# Editing a nanobody against the sensory rhodopsin transducer

The target is the sensory rhodopsin transducer from Nitrosomonas.

Target sequence: MQAIGKKKWVIPAGHIPLQTTGKEPDFLSQDRIAILNTGMSTVKLKLTVYHPDQEPIENYFFEIKGQRLRKIRINDLIDPFPVFLATDYALVIEAEHEVIIQFLRMNTGHKNVAIMGTMAYGTDG

Starting nanobody, numbered sequentially like the target: QVQLQESGGGLVQAGGSLRLSCAASGGSFSRYVLAWFRQAPGKAREFAAGITANGGITDYEDSVKGRFTISRDNAKNTMYLQMNSLKPEDTAVYYCAAAKPGWILPSEDESEYAYWGKGTQVTVSS

Structure prediction before any mutation:
Amino acid sequence: MQAIGKKKWVIPAGHIPLQTTGKEPDFLSQDRIAILNTGMSTVKLKLTVYHPDQEPIENYFFEIKGQRLRKIRINDLIDPFPVFLATDYALVIEAEHEVIIQFLRMNTGHKNVAIMGTMAYGTDG
Amino acid sequence: QVQLQESGGGLVQAGGSLRLSCAASGGSFSRYVLAWFRQAPGKAREFAAGITANGGITDYEDSVKGRFTISRDNAKNTMYLQMNSLKPEDTAVYYCAAAKPGWILPSEDESEYAYWGKGTQVTVSS
Repeated sequence: MQAIGKKKWVIPAGHIPLQTTGKEPDFLSQDRIAILNTGMSTVKLKLTVYHPDQEPIENYFFEIKGQRLRKIRINDLIDPFPVFLATDYALVIEAEHEVIIQFLRMNTGHKNVAIMGTMAYGTDG
Repeated sequence: QVQLQESGGGLVQAGGSLRLSCAASGGSFSRYVLAWFRQAPGKAREFAAGITANGGITDYEDSVKGRFTISRDNAKNTMYLQMNSLKPEDTAVYYCAAAKPGWILPSEDESEYAYWGKGTQVTVSS
């Protein structure tokens, strides 16, 4: 199957609150990305984190095997630097081959769980 | 400089179990994605299992899924591989490895690993 999607993706509105009432790992407040590789070969990806008041943090690397889905919780980015809580951030994700990316936020800091999902913004350049 | 050392290898009968350990010295490995690779006689070294820095995500080569369990204890600076239901084809030198800085998920590409242990022999007899 030929890979579908885009090689560059942007999520401009990330935010992980400090408050959480949920149980690890499923109900902790979190931002996640889900990445689908429909191609036959492994794809390598680089993620860059942008902030309002400092230089971007580059060089978060990962790969996804051919014909697989991968989910990454943004709370879990540690190397090269942990993503700050309670601070706005944006993501730029670059892939060797076409992928499809969805963004999900779950907030458990309230009496009820709030969930939001959107497709990331895919671009050719 | 981080140095890695495997232990726990040996000879075991088919169907048996072993637990490998990989201890780090010269620095903490808590920030690194870690993996076990193995090299069977006459074959290239291949990915067996991997684990993220916080232990939240694990990956396994298809032939070991359900039989091997990778884990880590960052407080002890140690990674483990529990190997159950061992088969003769699991005979190999097992290496622990730590990924280059910036990797957030395990890679099957051995060139993306910066630190390697010396290896420990596992032999499974029929």

All structures and binding effects here are computed predictions, not measurements.

## 1. P101M + I104G

In the binder's CDR3 loop, Pro101 grazes the target's Phe61 and Asp79. Binder Ile104 nestles against target Tyr60, Phe62, Ile72 and Leu77, and its backbone hydrogen-bonds to that of Phe61. Would you agree that P101M + I104G improves on the starting design?

Disagree; it is predicted to bind worse, and the start remains the incumbent, the best design so far. The mutant has no reliable placement on the target. Glycine probably leaves the hydrophobic patch uncovered, though either edit could be responsible.

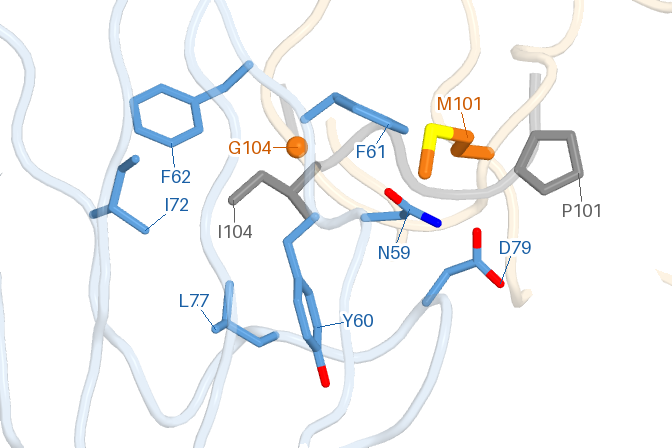
I104G and P101M laid onto the earlier pose near target Tyr60, Phe62 and Asp79, with old side chains gray, new ones orange and target residues blue. In every panel, a dashed line is a polar contact in that particular model; some don't hold up in repeat predictions, and the text doesn't count them.

## 2. G102P + E108V

Binder Gly102 makes backbone hydrogen bonds to target Phe61 and Asp79. Binder Glu108 bonds through its backbone to target Glu63 and forms a salt bridge with target Lys65. Is G102P + E108V good or bad for binding?

Bad, by prediction, and no dependable complex emerges. Proline lacks a backbone amide hydrogen and valine cannot form a salt bridge, so both edits are plausible causes.

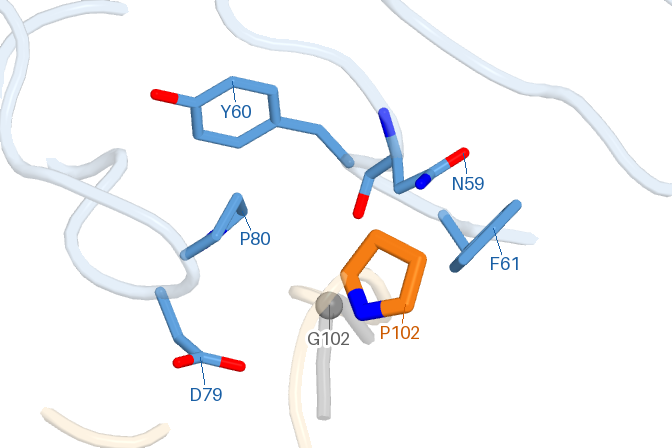
G102P laid onto the earlier pose near target Phe61 and Asp79.

## 3. I104V

Binder Ile104 covers the target's Tyr60, Phe62, Ile72 and Leu77. Does shortening it by one carbon with I104V cost any binding?

No; predicted binding roughly holds, and the incumbent keeps Ile104. Valine loses touch with target Ile72 but preserves the other contacts, including the backbone bond to target Phe61, while binder Asp109 settles against target Lys44. The patch seems to tolerate a slightly smaller hydrophobic side chain.

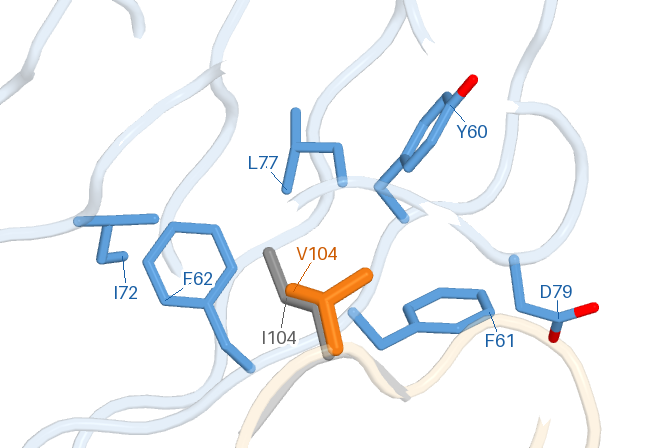
I104V beside target Tyr60, Phe62, Ile72 and Leu77.

## 4. P101R + L105F

Binder Pro101 only brushes target Phe61 and Asp79, while binder Leu105 rests on target Phe62, Arg70 and Ile72. Does P101R + L105F give better affinity than the incumbent has?

Yes, predicted affinity is better, and this mutant becomes the incumbent. Arg101 lies against target Asp79 and forms a salt bridge with it, while Phe105 keeps leucine's partners. Binder Asn54 trades its hydrogen bond to target Asp76 for contact with target Ile78. The new charge pair could explain the gain, but this mutant does not separate the edits.

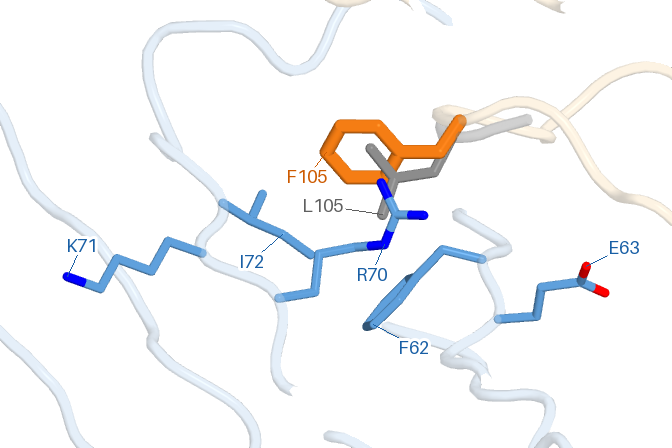
L105F beside target Phe62, Arg70 and Ile72.

## 5. R101Y

Binder Arg101 pairs its positive charge with target Asp79. Does the R101Y mutant retain less affinity than the incumbent?

Yes, it is predicted to retain far less. Its position on the target is uncertain, but a likely reason is that tyrosine gives up the salt bridge while also adding a rigid, bulky ring.

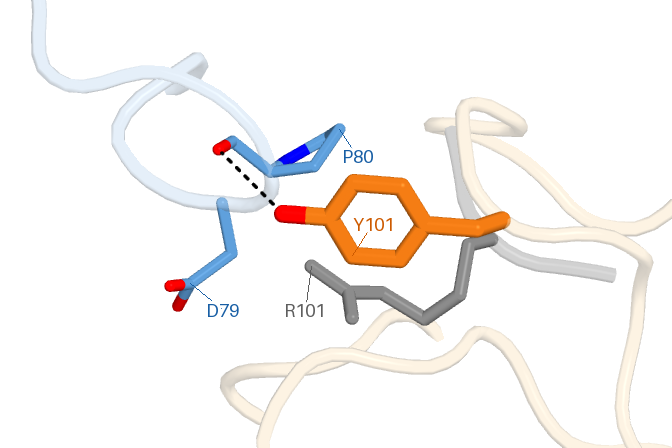
R101Y near target Asp79 and Pro80.

## 6. R101G + F105L

Binder Arg101 bridges to target Asp79, and binder Phe105 lies on target Phe62, Arg70 and Ile72. Does R101G + F105L leave binding unchanged?

Yes, modelled binding is about the same, so the incumbent stays. Gly101 merely skims target Phe61 and Asp79, and Leu105 keeps the ring's partners. Binder Arg31 now meets target Ile78, which binder Asn54 leaves to bond with target Asp76 again. The edits may offset each other. Since the salt bridge can be spared here, tyrosine's bulk may have mattered in mutant 5.

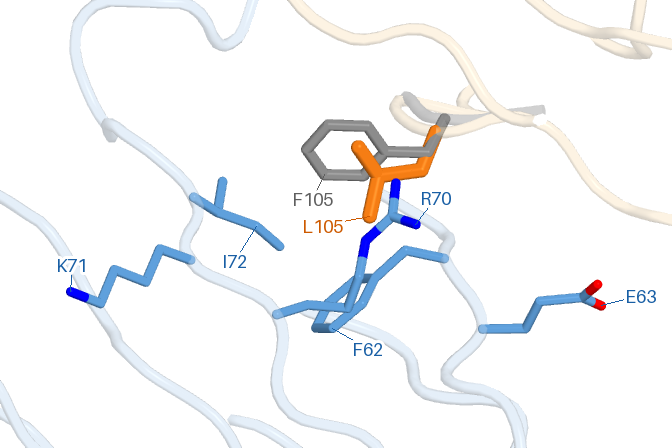
F105L beside target Phe62, Arg70 and Ile72.

## 7. P106L

Binder Pro106 makes only glancing contact with target Glu63. Suppose someone claims that P106L binds better than the incumbent: do you agree?

Disagree; it is predicted to bind far worse, with no trustworthy bound arrangement. So faint a contact does not explain the loss. Proline's restricted backbone may hold CDR3 in its binding shape.

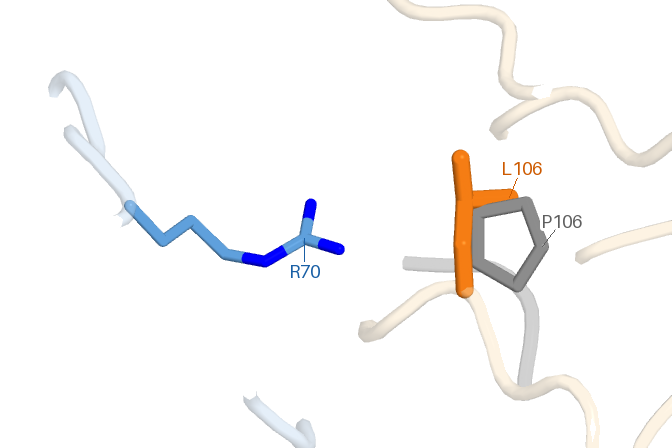
P106L laid onto the earlier pose near target Arg70.

## 8. A53I + G102K

Ala53, in the binder's CDR2, grazes target Ile78, and the backbone of binder Gly102 bonds to target Phe61 and Asp79. Is A53I + G102K good or bad for binding?

Very bad, according to the prediction, which cannot place the mutant with confidence. Both edits enlarge small residues. Lysine may crowd the backbone pairing, though isoleucine could contribute too.

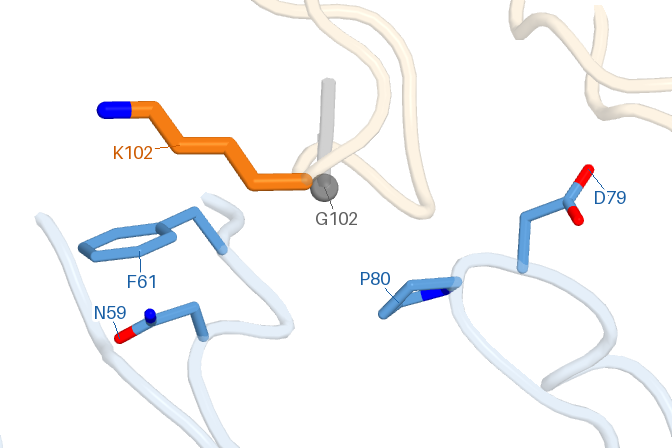
G102K near target Asn59, Phe61, Asp79 and Pro80.

## 9. E112K

Binder Glu112 leans on target Lys44 and forms a salt bridge with it. Does E112K cost anything in binding?

Yes, much of the predicted binding is lost, and the new contacts are uncertain. Reversing the charge probably turns attraction to target Lys44 into repulsion.

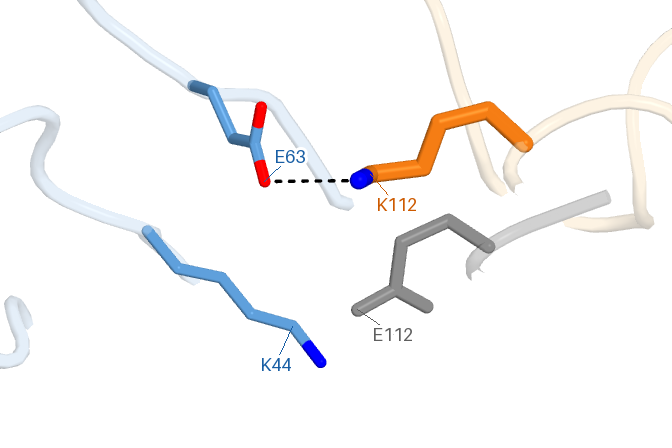
E112K near target Lys44 and Glu63.

## 10. D109Y

Binder Asp109 also touches target Lys44 and pairs with its charge. Does D109Y give better affinity than the incumbent has?

No, predicted affinity is poorer, and the mutant finds no convincing fit. Neutral tyrosine cannot replace the salt bridge, which suggests that this target lysine favors having both acidic partners.

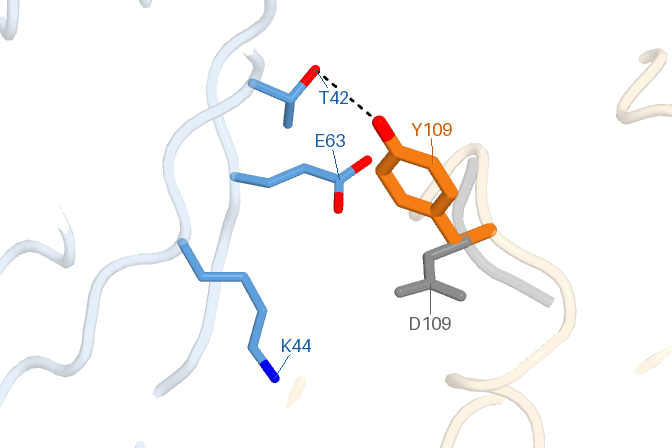
D109Y near target Thr42, Lys44 and Glu63.

## 11. G102V + E108L

Binder Gly102 bonds to target Phe61 and Asp79, while binder Glu108 holds target Glu63 through its own backbone and target Lys65 through its side chain. Does G102V + E108L retain less affinity than the incumbent?

Yes, far less is predicted, with no clear binding geometry. Branched valine may obstruct the close backbone approach, and leucine removes a charge pair. Their shares of the loss are unknown.

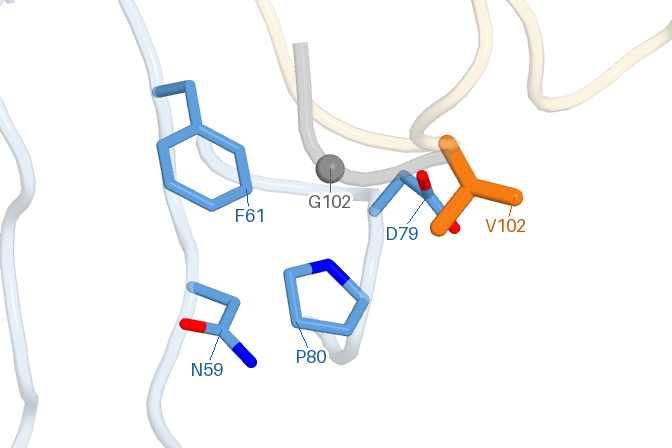
G102V laid onto the earlier pose near target Phe61 and Asp79.

## 12. I57D

Ile57, in the binder's CDR2, has no lasting contact with the target. Does I57D leave binding unchanged?

No, predicted binding rises sharply, and this mutant becomes the incumbent. Asp57 makes no steady contact here either, and binder Asn54 loses touch with target Ile78, so the contacts do not explain the gain. One possibility is longer-range attraction to target Arg70, the salt-bridge partner of nearby binder Asp59.

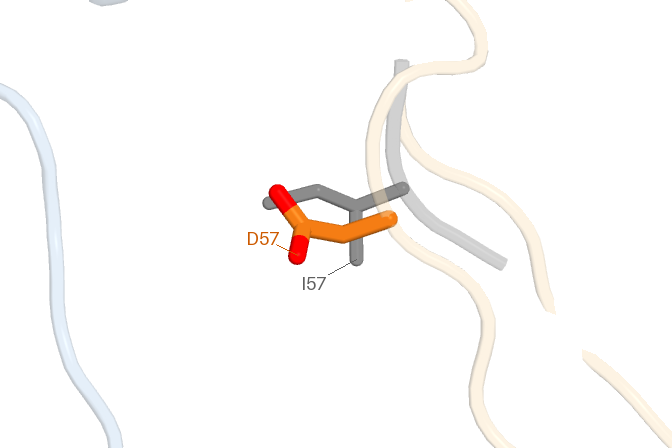
I57D, with no target residue close enough to be drawn.

## 13. E108A

Binder Glu108 lies against target Lys65 in a salt bridge, and its backbone bonds to target Glu63. Would you agree that E108A is a better binder than the incumbent?

Disagree; it is expected to bind worse. Alanine keeps the backbone bond but loses all contact with target Lys65. This single edit points to the glutamate side chain as a contributor in its own right.

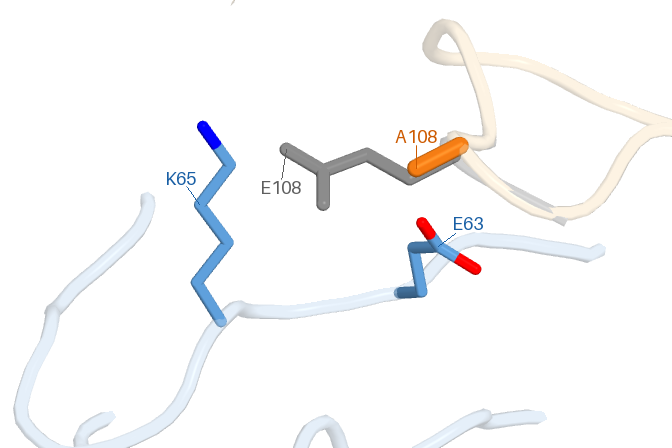
E108A beside target Glu63 and Lys65.

## 14. D109R

Binder Asp109 sits against target Lys44, their charges paired. Is D109R good or bad for binding?

Bad, with a large predicted loss. Arg109 turns instead to the backbone of target Thr42 and forms a salt bridge with target Glu96. Binder Glu108 leaves target Lys65 for Thr42 and ends up near the target's like-charged Glu63. The new bonds apparently cannot repay the disruption of the original charge network.

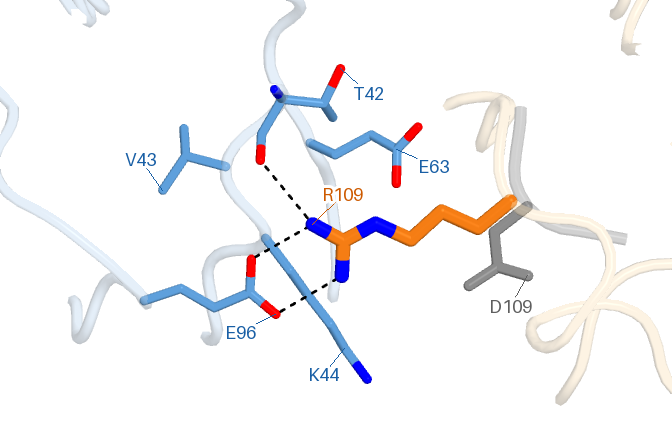
D109R among target Thr42, Lys44, Glu63 and Glu96.

## 15. G102D

The backbone of binder Gly102 hydrogen-bonds to target Phe61 and Asp79. Does G102D, made alone, cost any binding?

Yes, computed binding falls steeply, and no reliable complex is found. Aspartate probably crowds a tight spot while bringing negative charge close to target Asp79.

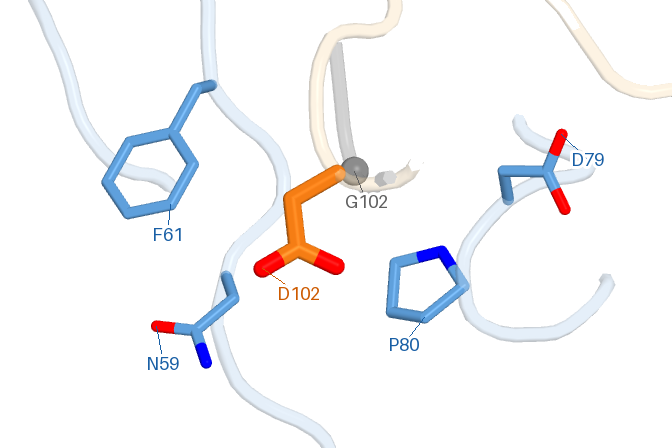
G102D near target Asn59, Phe61, Asp79 and Pro80.

## 16. F105L

Binder Phe105 rests against target Phe62, Arg70 and Ile72. Does restoring leucine with F105L give better affinity than the incumbent has?

Yes, predicted affinity improves, making this mutant the incumbent. Leucine keeps the same partners. Binder Arg31 gains a hydrogen bond to the backbone of target Pro80, and binder Asn54 both bonds to target Asp76 and touches target Ile78. The smaller side chain may let the other loops settle closer. This also suggests that Arg101 drove the gain in mutant 4, although that design lacked Asp57.

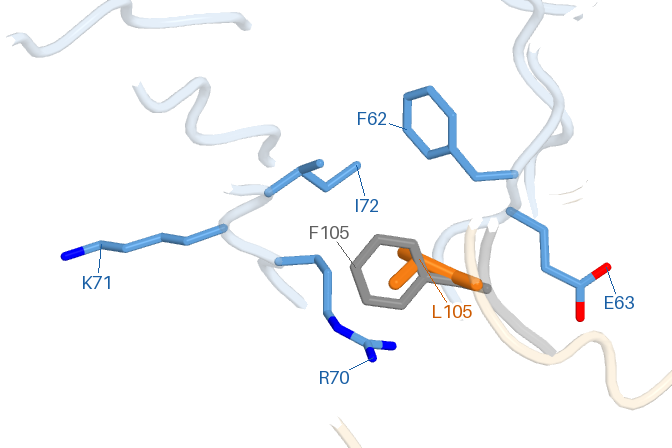
F105L next to target Phe62, Arg70 and Ile72.

## 17. L105P

Binder Leu105 contacts target Phe62, Arg70 and Ile72. Does the L105P mutant retain less affinity than the incumbent?

Yes, far less by prediction, and its placement is unresolved. Proline probably reaches less of the target surface and may distort the loop beside binder Ile104, whose backbone pairs with the target.

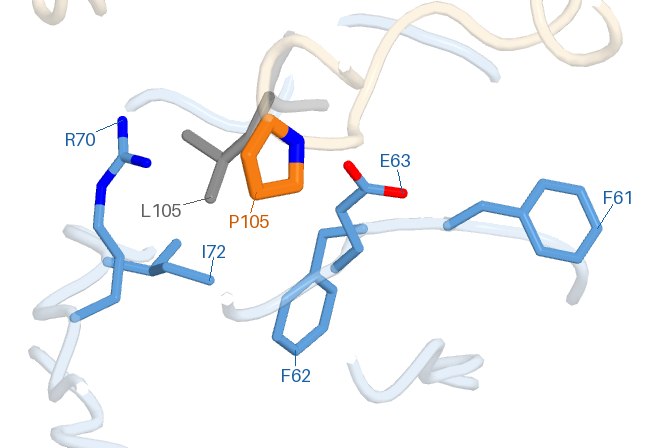
L105P laid onto the earlier pose near target Phe62, Arg70 and Ile72.

## 18. G102L

Binder Gly102 lies close enough to bond through its backbone to target Phe61 and Asp79. Does G102L leave binding unchanged?

No, predicted binding drops greatly, leaving no credible bound structure. Uncharged leucine fails as aspartate does, and the paired mutants carrying proline, lysine or valine here also lose. The position probably needs glycine's small size or backbone freedom.

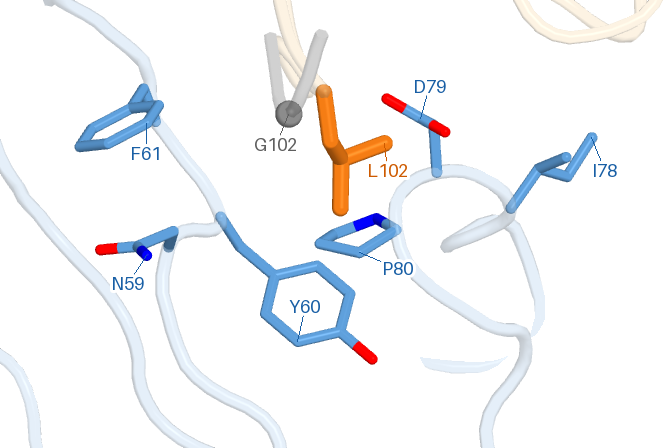
G102L laid onto the earlier pose near target Tyr60, Phe61 and Asp79.

## Which design comes out best?

Mutant 16 does. It differs from the start by I57D + P101R and is predicted to bind far better.

Final sequence: QVQLQESGGGLVQAGGSLRLSCAASGGSFSRYVLAWFRQAPGKAREFAAGITANGGDTDYEDSVKGRFTISRDNAKNTMYLQMNSLKPEDTAVYYCAAAKRGWILPSEDESEYAYWGKGTQVTVSS

In its confidently modelled interface, binder Arg31 and Arg101 both form salt bridges with target Asp79. Binder Asp57 joins Asp59 in pairing with target Arg70, a contact that is not steady in mutant 12 but may help explain that gain.

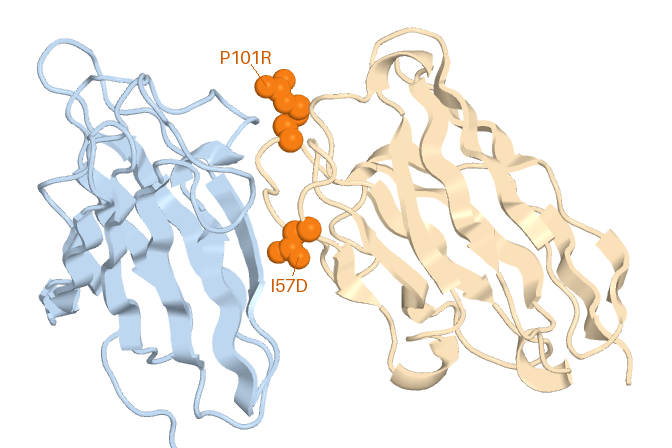
The final complex, with the target pale blue, the binder pale orange and side chains that differ from the start as orange spheres.

## What does this target want from a binder?

The predictions favor a CDR3 that pairs its backbone with the target strand at Phe61, using binder Gly102 and Ile104. They favor medium-sized aliphatic side chains over the patch around target Phe62 and Ile72: isoleucine or valine at binder position 104, and leucine ahead of phenylalanine at 105. Binder Trp103 lies across target Lys44, Phe61, Phe62 and Glu63, though no edit tests it.

Around this core, the predictions favor complementary charges. Acidic binder residues at 109 and 112 face target Lys44, the one at 108 faces target Lys65, and those at 57 and 59 face target Arg70. Arginine at binder position 101 suits target Asp79.

For predicted binding, the binder changes to avoid are replacing Gly102, putting tyrosine at 101 or proline at 105, and removing or reversing the negative charges at 108, 109 and 112. Binder Pro106 is also best kept, since even a residue that hardly meets the target may shape the loop that does.